Student: What are we starting from, and how does it sit? The target is a phosphopantetheine-binding protein from Actinomycetes: MERQDLRSVVVAAVTDVLAEEPVDDDAADLREQGMTSVEMVSLLMALEDELGIAIPDDLLDPQNFASLERIVATVSPLVAR

The binder is a nanobody: QVQLVESGGGLVQPGGSLRLSCAASGISSDGNIMGWYRQAPGKQRELVARSFNPDNTRYADSVKGRFTISRDNDKSTVYLQMNSLKPEDTAVYYCNIVAFYDGSWGSEVSWGQGTQVTVSS

Here is the predicted structure of the unmutated complex.
């Protein structure tokens, strides 16, 4: 999967979970846009479904999902088969 | 927070059923994911089933339609109902919990000790 396509999937998943588009800054803190543990669990479900992956337990650190760029960096190796 | 207690493993014939239980105590997290993993000799540990919440579950392709993960809302207990068991399901089964904490924006991963499931004639 191309990096551009991966970012698009991540943006779509975050938009669905937060019920609004993330701000146009990939480093922006998603917690400031309403992401808590509840939303993050929903995001993890969405990412696993859309990407066809299982995120390892040792990567289920909330810091890895704190921004669009962090999420992309976290899942990128998992889709690079 | 401290203990995951697994039960329900054992020896069963092909086509049989087992129900695994994992009782979690001391959980005070803001959110959590509970799951079952298995590891056969000489293989990597693999995800079997994951419960994000009572309504949202995921399964490894090899167990879909045969295994069901569920949660007891009142007791923080997760179950794995295993039907139509095959010799290939022979493994040590581990439960785990990934607990999330909003205050610290952190997580804690806890594992059970494992329970042996053996499917053999």
């Amino acid at each position: 999967m191309e990096r551009q396509d991966l970012r698009s999937v991540v943006v779509a998943a975050v938009t669905d979970v937060l019920a609004e588009e993330p701000v146009d800054d990939d480093a922006a803190d998603l917690r400031e846009q309403g992401m808590t543990s509840v939303e993050m669990v929903s995001l993890l479900m969405a990412l696993e479904d859309e990407l066809g992956i299982a995120i390892p337990d040792d990567l289920l650190d909330p810091q890895n999902f704190a921004s669009l760029e962090r999420i992309v960096a976290t899942v990128s190796p998992l889709v690079a088969r | 927070q401290v203990q995951l207690v697994e039960s329900g493993g054992g020896l069963v014939q092909p086509g049989g059923s087992l129900r695994l239980s994992c009782a979690a105590s001391g959980i005070s997290s803001d959110g959590n994911i509970m799951g079952w993993y298995r590891q056969a000799p000489g293989k990597q540990r693999e995800l079997v089933a994951r419960s994000f919440n009572p309504d949202n579950t995921r399964y490894a392709d090899s167990v879909k339609g045969r295994f069901t993960i569920s949660r007891d809302n009142d007791k923080s207990t997760v179950y794995l109902q295993m039907n139509s068991l095959k010799p290939e399901d022979t493994a040590v089964y581990y439960c785990n919990i990934v607990a999330f904490y909003d205050g610290s924006w952190g997580s804690e991963v806890s594992w059970g000790q494992g329970t042996q499931v053996t499917v053999s004639s």

Tutor: The structures and effects we'll discuss are a model's predictions, plausible but unconfirmed by measurement. Numbering runs sequentially along each chain, with no antibody scheme.

The binder's I33 in CDR1, F52 in CDR2 and F100 in CDR3 cover a hydrophobic target helix bearing M40, V41, L44 and M45. Beside it, CDR2's R50 and R58 meet the target's acidic E48, D49 and D57. In CDR3, D102 hydrogen-bonds to target S37, while W105 and S107 settle around target P62.

Student: The first round is R58K. Binder R58 forms a salt bridge with target D49. Is the change affinity-enhancing, affinity-reducing or affinity-neutral?

Tutor: Affinity-neutral, as predicted, so the start remains our working design. Lysine pairs with target E48 and bonds to the I53 backbone, suggesting the D49 bridge is dispensable.

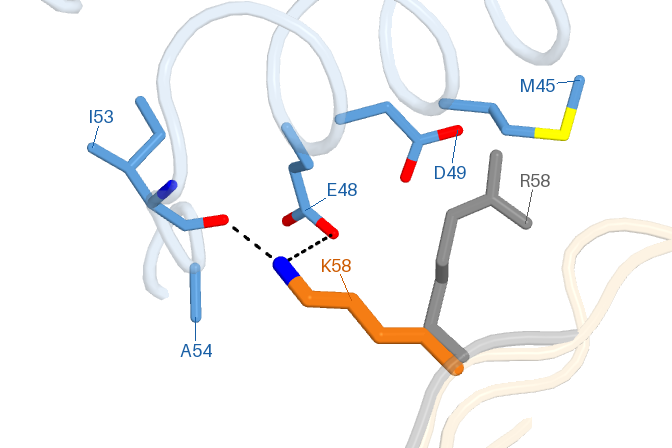
R58K near target E48, D49 and I53, with the old side chain gray, the new one orange and target residues blue. Only one of the repeated predictions is pictured each time, with dashes for its possible hydrogen bonds; some don't hold up in repeat predictions, and the text doesn't count them.

Student: Binder R50 bridges target E48 and D57 and bonds to the I55 backbone. Does R50M weaken or strengthen binding?

Tutor: It greatly weakens predicted binding. No reliable pose emerges, so new contacts are unknown. Neutral methionine presumably cannot satisfy the two acids.

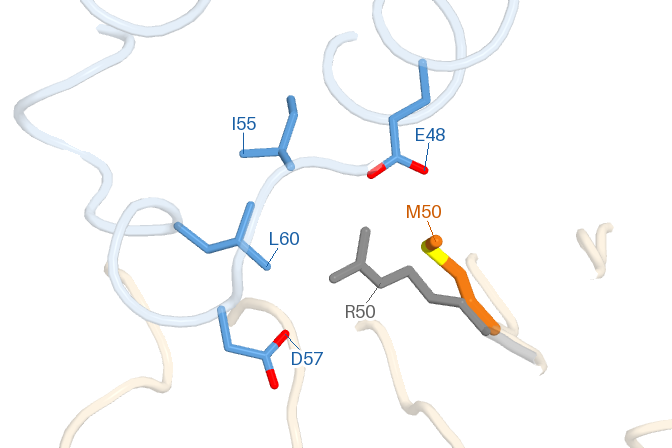
R50M laid onto the earlier pose, near target E48, I55 and D57.

Student: Binder N56 touches target M45, and V98 touches target D57 and L60. How do N56L and V98P together alter recognition?

Tutor: Modelled recognition worsens sharply, leaving the binder's placement uncertain. Proline might distort CDR3's backbone, but either change could be responsible.

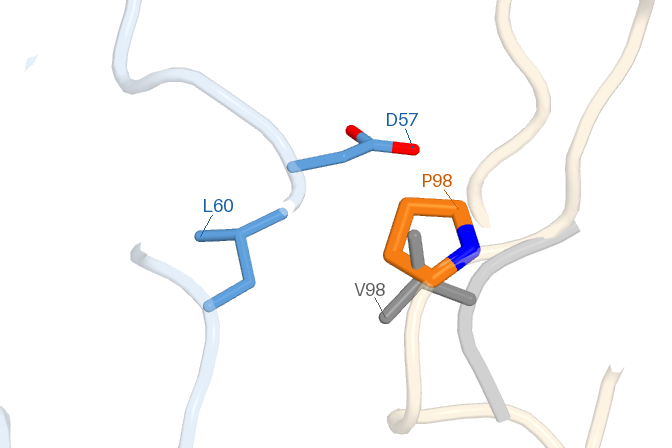
V98P near target D57 and L60.

Student: Say whether R58Y with N96R hurts or helps. Binder R58 pairs with target D49, and N96 hydrogen-bonds to target D57.

Tutor: The pair hurts predicted binding. Tyrosine rests on target A54 and the new arginine bridges to target D57, but binder V98 loses that acid and S107 loses its bond to target L60. Crowding is possible, though neither change is isolated.

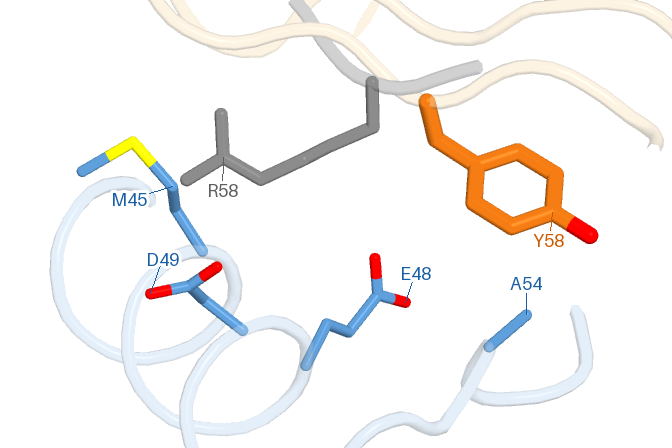
R58Y near target D49 and A54.

Student: Binder F52 lies against target V41, L44 and M45. How would you categorise F52I?

Tutor: Affinity-reducing, in the model. Isoleucine keeps target V41 and M45 but misses L44. A broad ring probably covers this helix better than a shorter, branched chain.

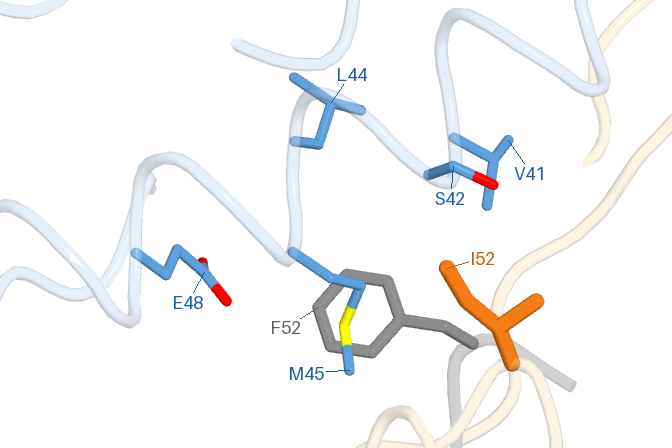
F52I near target V41, L44 and M45.

Student: F52R replaces that same ring, alongside D102Q, where the aspartate touches target T36 and bonds to S37. Weaker or stronger?

Tutor: Much weaker, by prediction. Glutamine preserves the aspartate's contacts, while arginine retains only target V41. That points toward charge being unwelcome on the hydrophobic patch, without clearing D102Q.

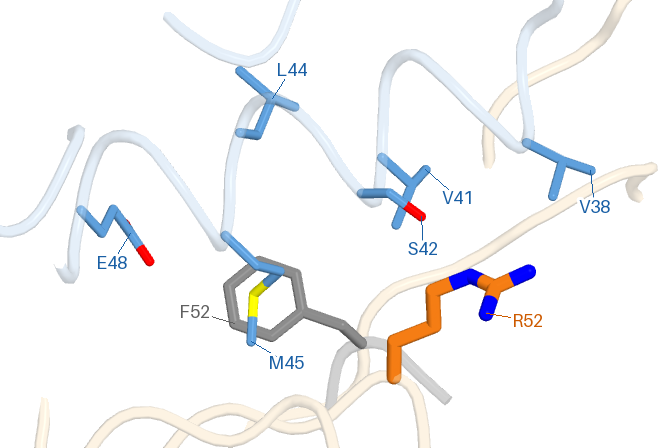
F52R near target V41, L44 and M45.

Student: Back to the arginine spanning target E48, I55 and D57. How does R50H alter recognition?

Tutor: Predicted recognition worsens. Histidine hydrogen-bonds to target E48, but the salt bridges and backbone bond disappear. It probably lacks the reach and dependable charge to span the site.

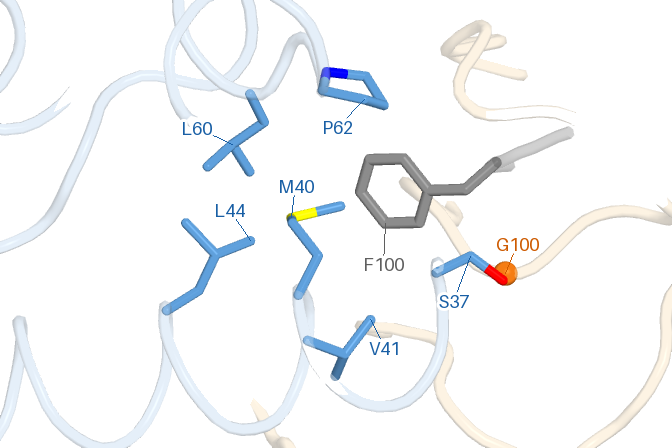
Binder F100G, shown separately here, near target M40, V41, L60 and P62.

Student: Does that F100G change come with another?

Tutor: Yes, with R58G, in the round just before R50H. Binder R58 pairs with target D49, and F100 nestles among target M40, V41, L60 and P62. Together the changes make predicted recognition far worse, with no dependable pose. Losing the ring plausibly empties the hydrophobic centre, but this round cannot separate the two.

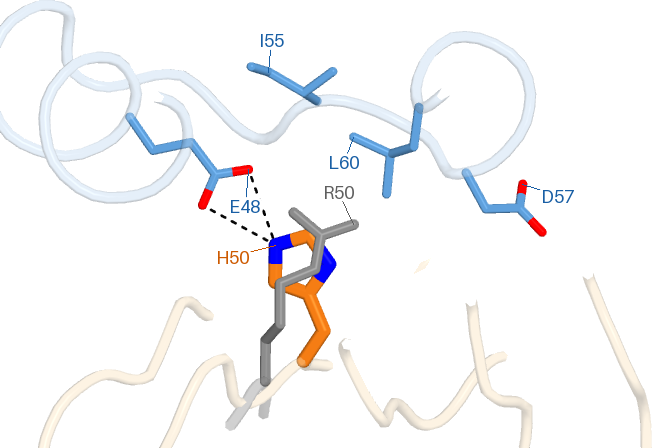
R50H near target E48, I55 and D57.

Student: We still have the starting design, with F52 on target V41, L44 and M45. Does F52Y hurt or help?

Tutor: It helps predicted binding and enters the working design. The ring stays on target V41 and M45, and now touches and hydrogen-bonds to E48. Tyrosine seems suited to this border between greasy and acidic surfaces.

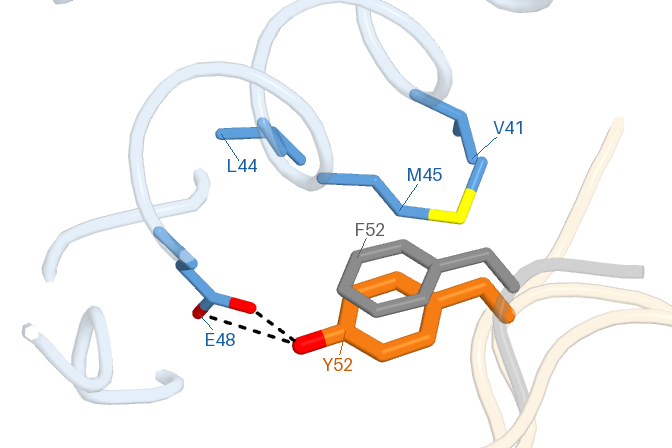
F52Y near target V41, M45 and E48.

Student: Does Y52K, replacing that tyrosine on target V41, M45 and E48, weaken or strengthen binding?

Tutor: It weakens computed binding greatly. Lysine touches target V41 and bonds to S42, without pairing with E48. As with arginine, the likely cost is a charge where a ring covered hydrophobic surface.

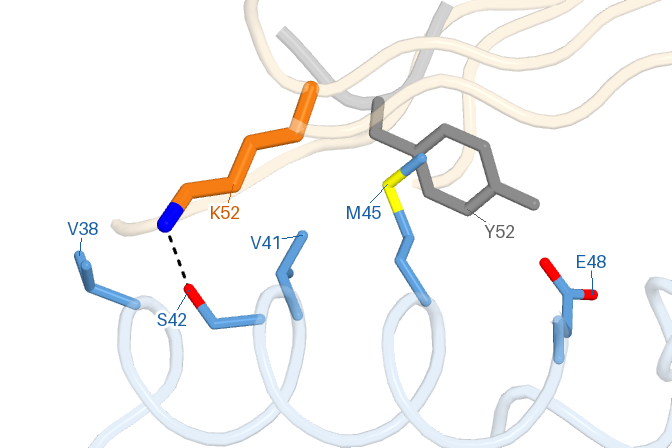
Y52K near target V41, S42 and E48.

Student: How does Y52A, at the same tyrosine, alter recognition?

Tutor: Modelled recognition worsens, though less than with lysine. Alanine only grazes target V41 and M45. Apparently removing the ring is costly, and adding positive charge costs more.

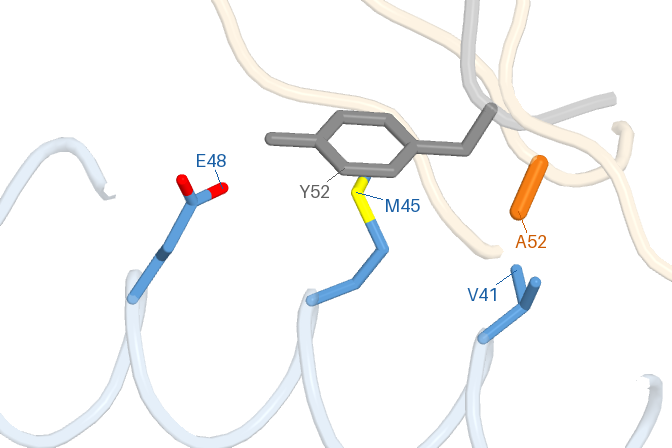
Y52A near target V41, M45 and E48.

Student: Binder R58 now bridges target E48 and D49 and bonds to the I53 backbone. Does R58H hurt or help?

Tutor: It hurts predicted binding. Histidine finds no lasting contact, although that alone doesn't establish the lost bridges as the cause.

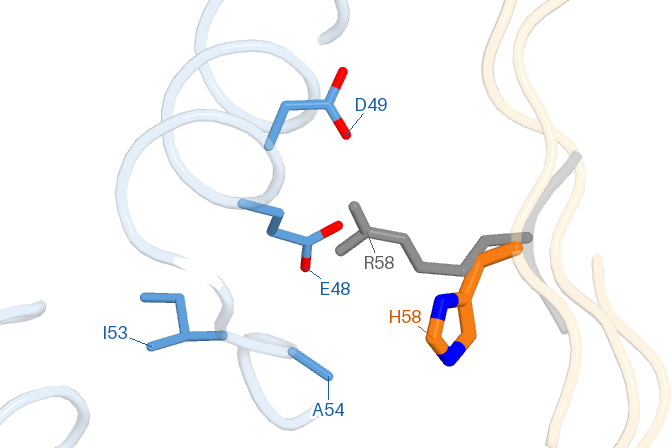
R58H near target E48, D49 and I53.

Student: In CDR3, G106 just brushes target P62. How would you categorise G106S?

Tutor: Affinity-enhancing, by prediction, and it is carried forward. Serine also just brushes P62, but neighbouring binder S107 regains its bond to the target's L60 backbone, which had disappeared with F52Y. Replacing flexible glycine may steady the loop.

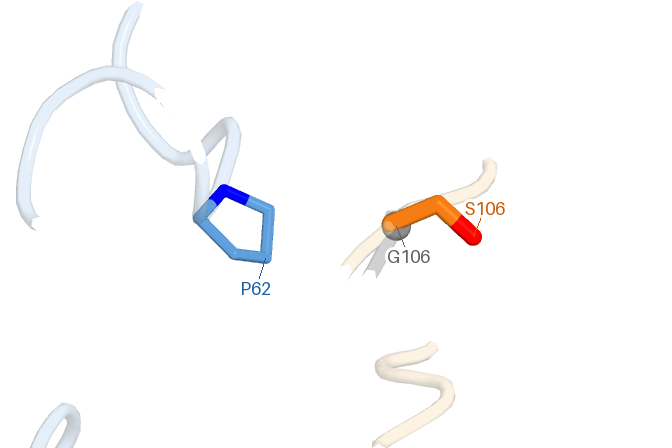
G106S near target P62.

Student: CDR1's G31 skims target S37, while CDR2's T57 has no regular partner. Do G31H and T57S together weaken or strengthen binding?

Tutor: They strengthen modelled binding, and both join the working design. Histidine leans on target V41, while serine stays out of contact. Extra coverage of the helix may help, but neither change can take sole credit.

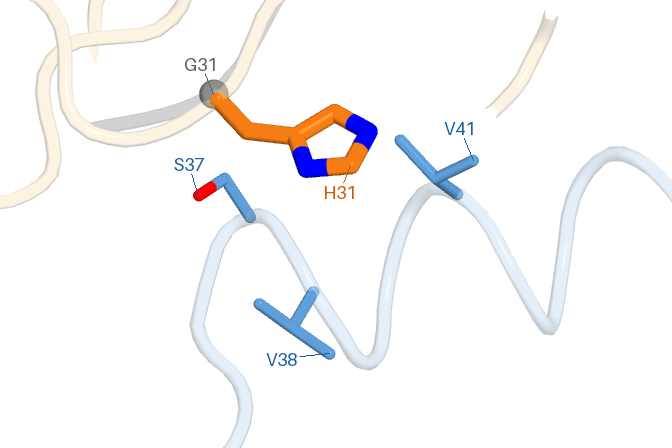
G31H near target S37, V38 and V41.

Student: CDR3's G103 makes no persistent target contact. How does G103S alter recognition?

Tutor: Predicted recognition is essentially unchanged, so glycine stays. Serine finds no partner either, which probably explains the indifference.

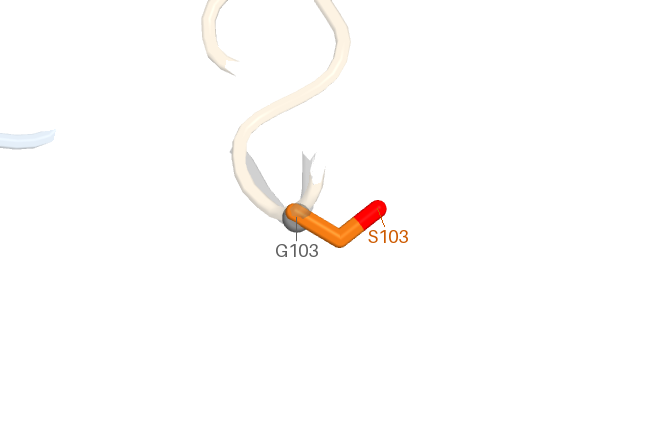
G103S, with no target residue close enough to draw.

Student: Binder H31 touches target V41, and R58 now engages target M45, E48 and D49. Does H31V with R58S hurt or help?

Tutor: Neither, in the model, and they aren't kept. Valine touches target S37 and V38, while serine has no stable contact. Both may be tolerated, or their effects may cancel.

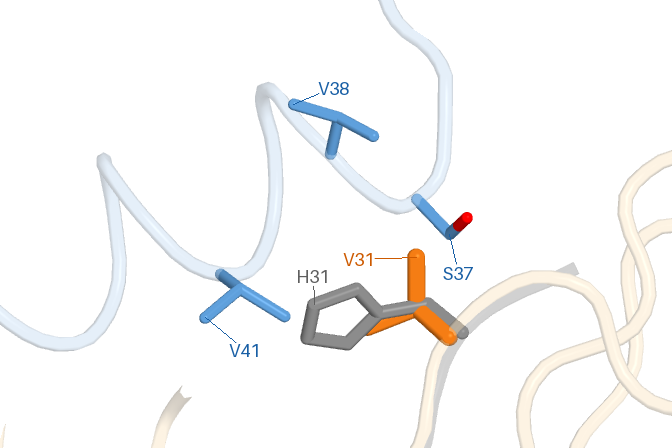
H31V near target S37, V38 and V41.

Student: How would you categorise R58S alone, replacing the arginine on target M45, E48 and D49?

Tutor: Affinity-neutral, as computed, so arginine stays. Serine gives up those contacts at no evident cost, perhaps because exposed salt bridges gain little over contact with water. The contacts don't explain why histidine fares worse in the earlier design.

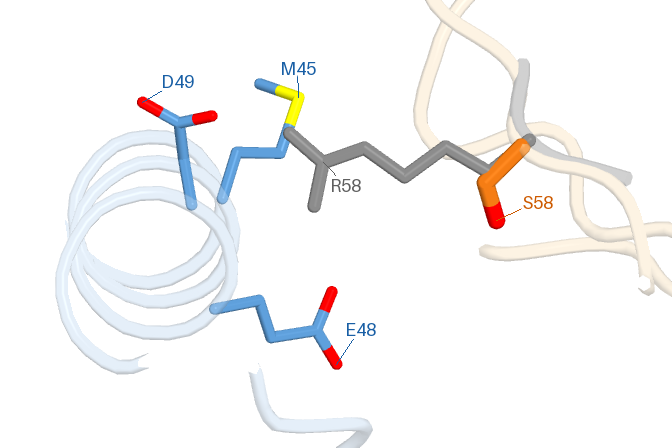
R58S near target M45, E48 and D49.

Student: Binder I33 rests on target V41. Does I33Y weaken or strengthen binding?

Tutor: It weakens predicted binding. Tyrosine reaches target V41, L44 and L60 and bonds to D57, but binder Y52 loses its packing against target E48. The larger ring may disturb its neighbours, so extra contacts need not mean a better fit.

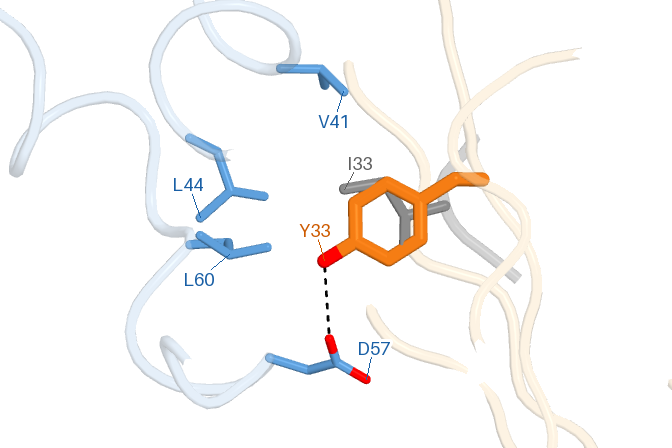
I33Y near target V41, L44, D57 and L60.

Student: Which design comes out best overall?

Tutor: The one carrying G31H, F52Y, T57S and G106S. It is predicted to be far better than the start, with a confidently modelled interface: QVQLVESGGGLVQPGGSLRLSCAASGISSDHNIMGWYRQAPGKQRELVARSYNPDNSRYADSVKGRFTISRDNDKSTVYLQMNSLKPEDTAVYYCNIVAFYDGSWSSEVSWGQGTQVTVSS

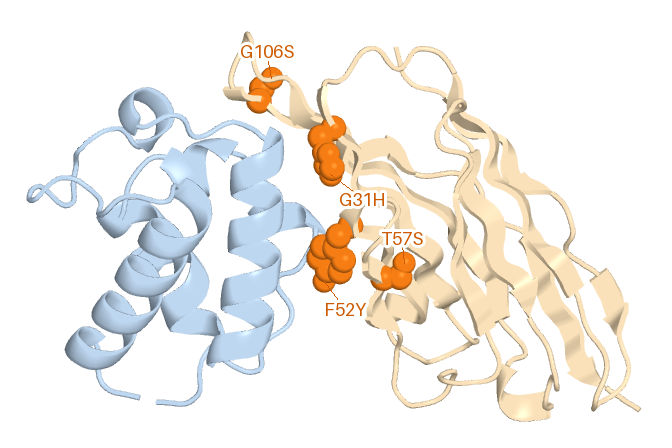
The final complex, with the target pale blue, the binder pale orange and side chains that differ from the start as orange spheres.

Student: What does this target want from a binder?

Tutor: The predictions favor a long, positive side chain at binder position 50, where arginine spans target E48 and D57. At binder 52 they favor an aromatic ring, preferably tyrosine, which covers the hydrophobic helix and bonds to E48. Beside it, binder 33 does better with compact isoleucine than with tyrosine.

In CDR3, F100 and W105 supply broad packing, and D102 and S107 supply hydrogen bonds, though none is changed alone. Serine is favored over glycine at binder 106, and H31 with S57 is favored as a pair. Binder 58 accepts lysine or serine, so its salt bridges look optional.

The predictions argue against shortening or neutralising the binder's R50, putting positive or small side chains at 52, adding bulk at 33, or using histidine at 58. Proline at 98 and glycine at 100 are also suspect, although each appears only alongside another change.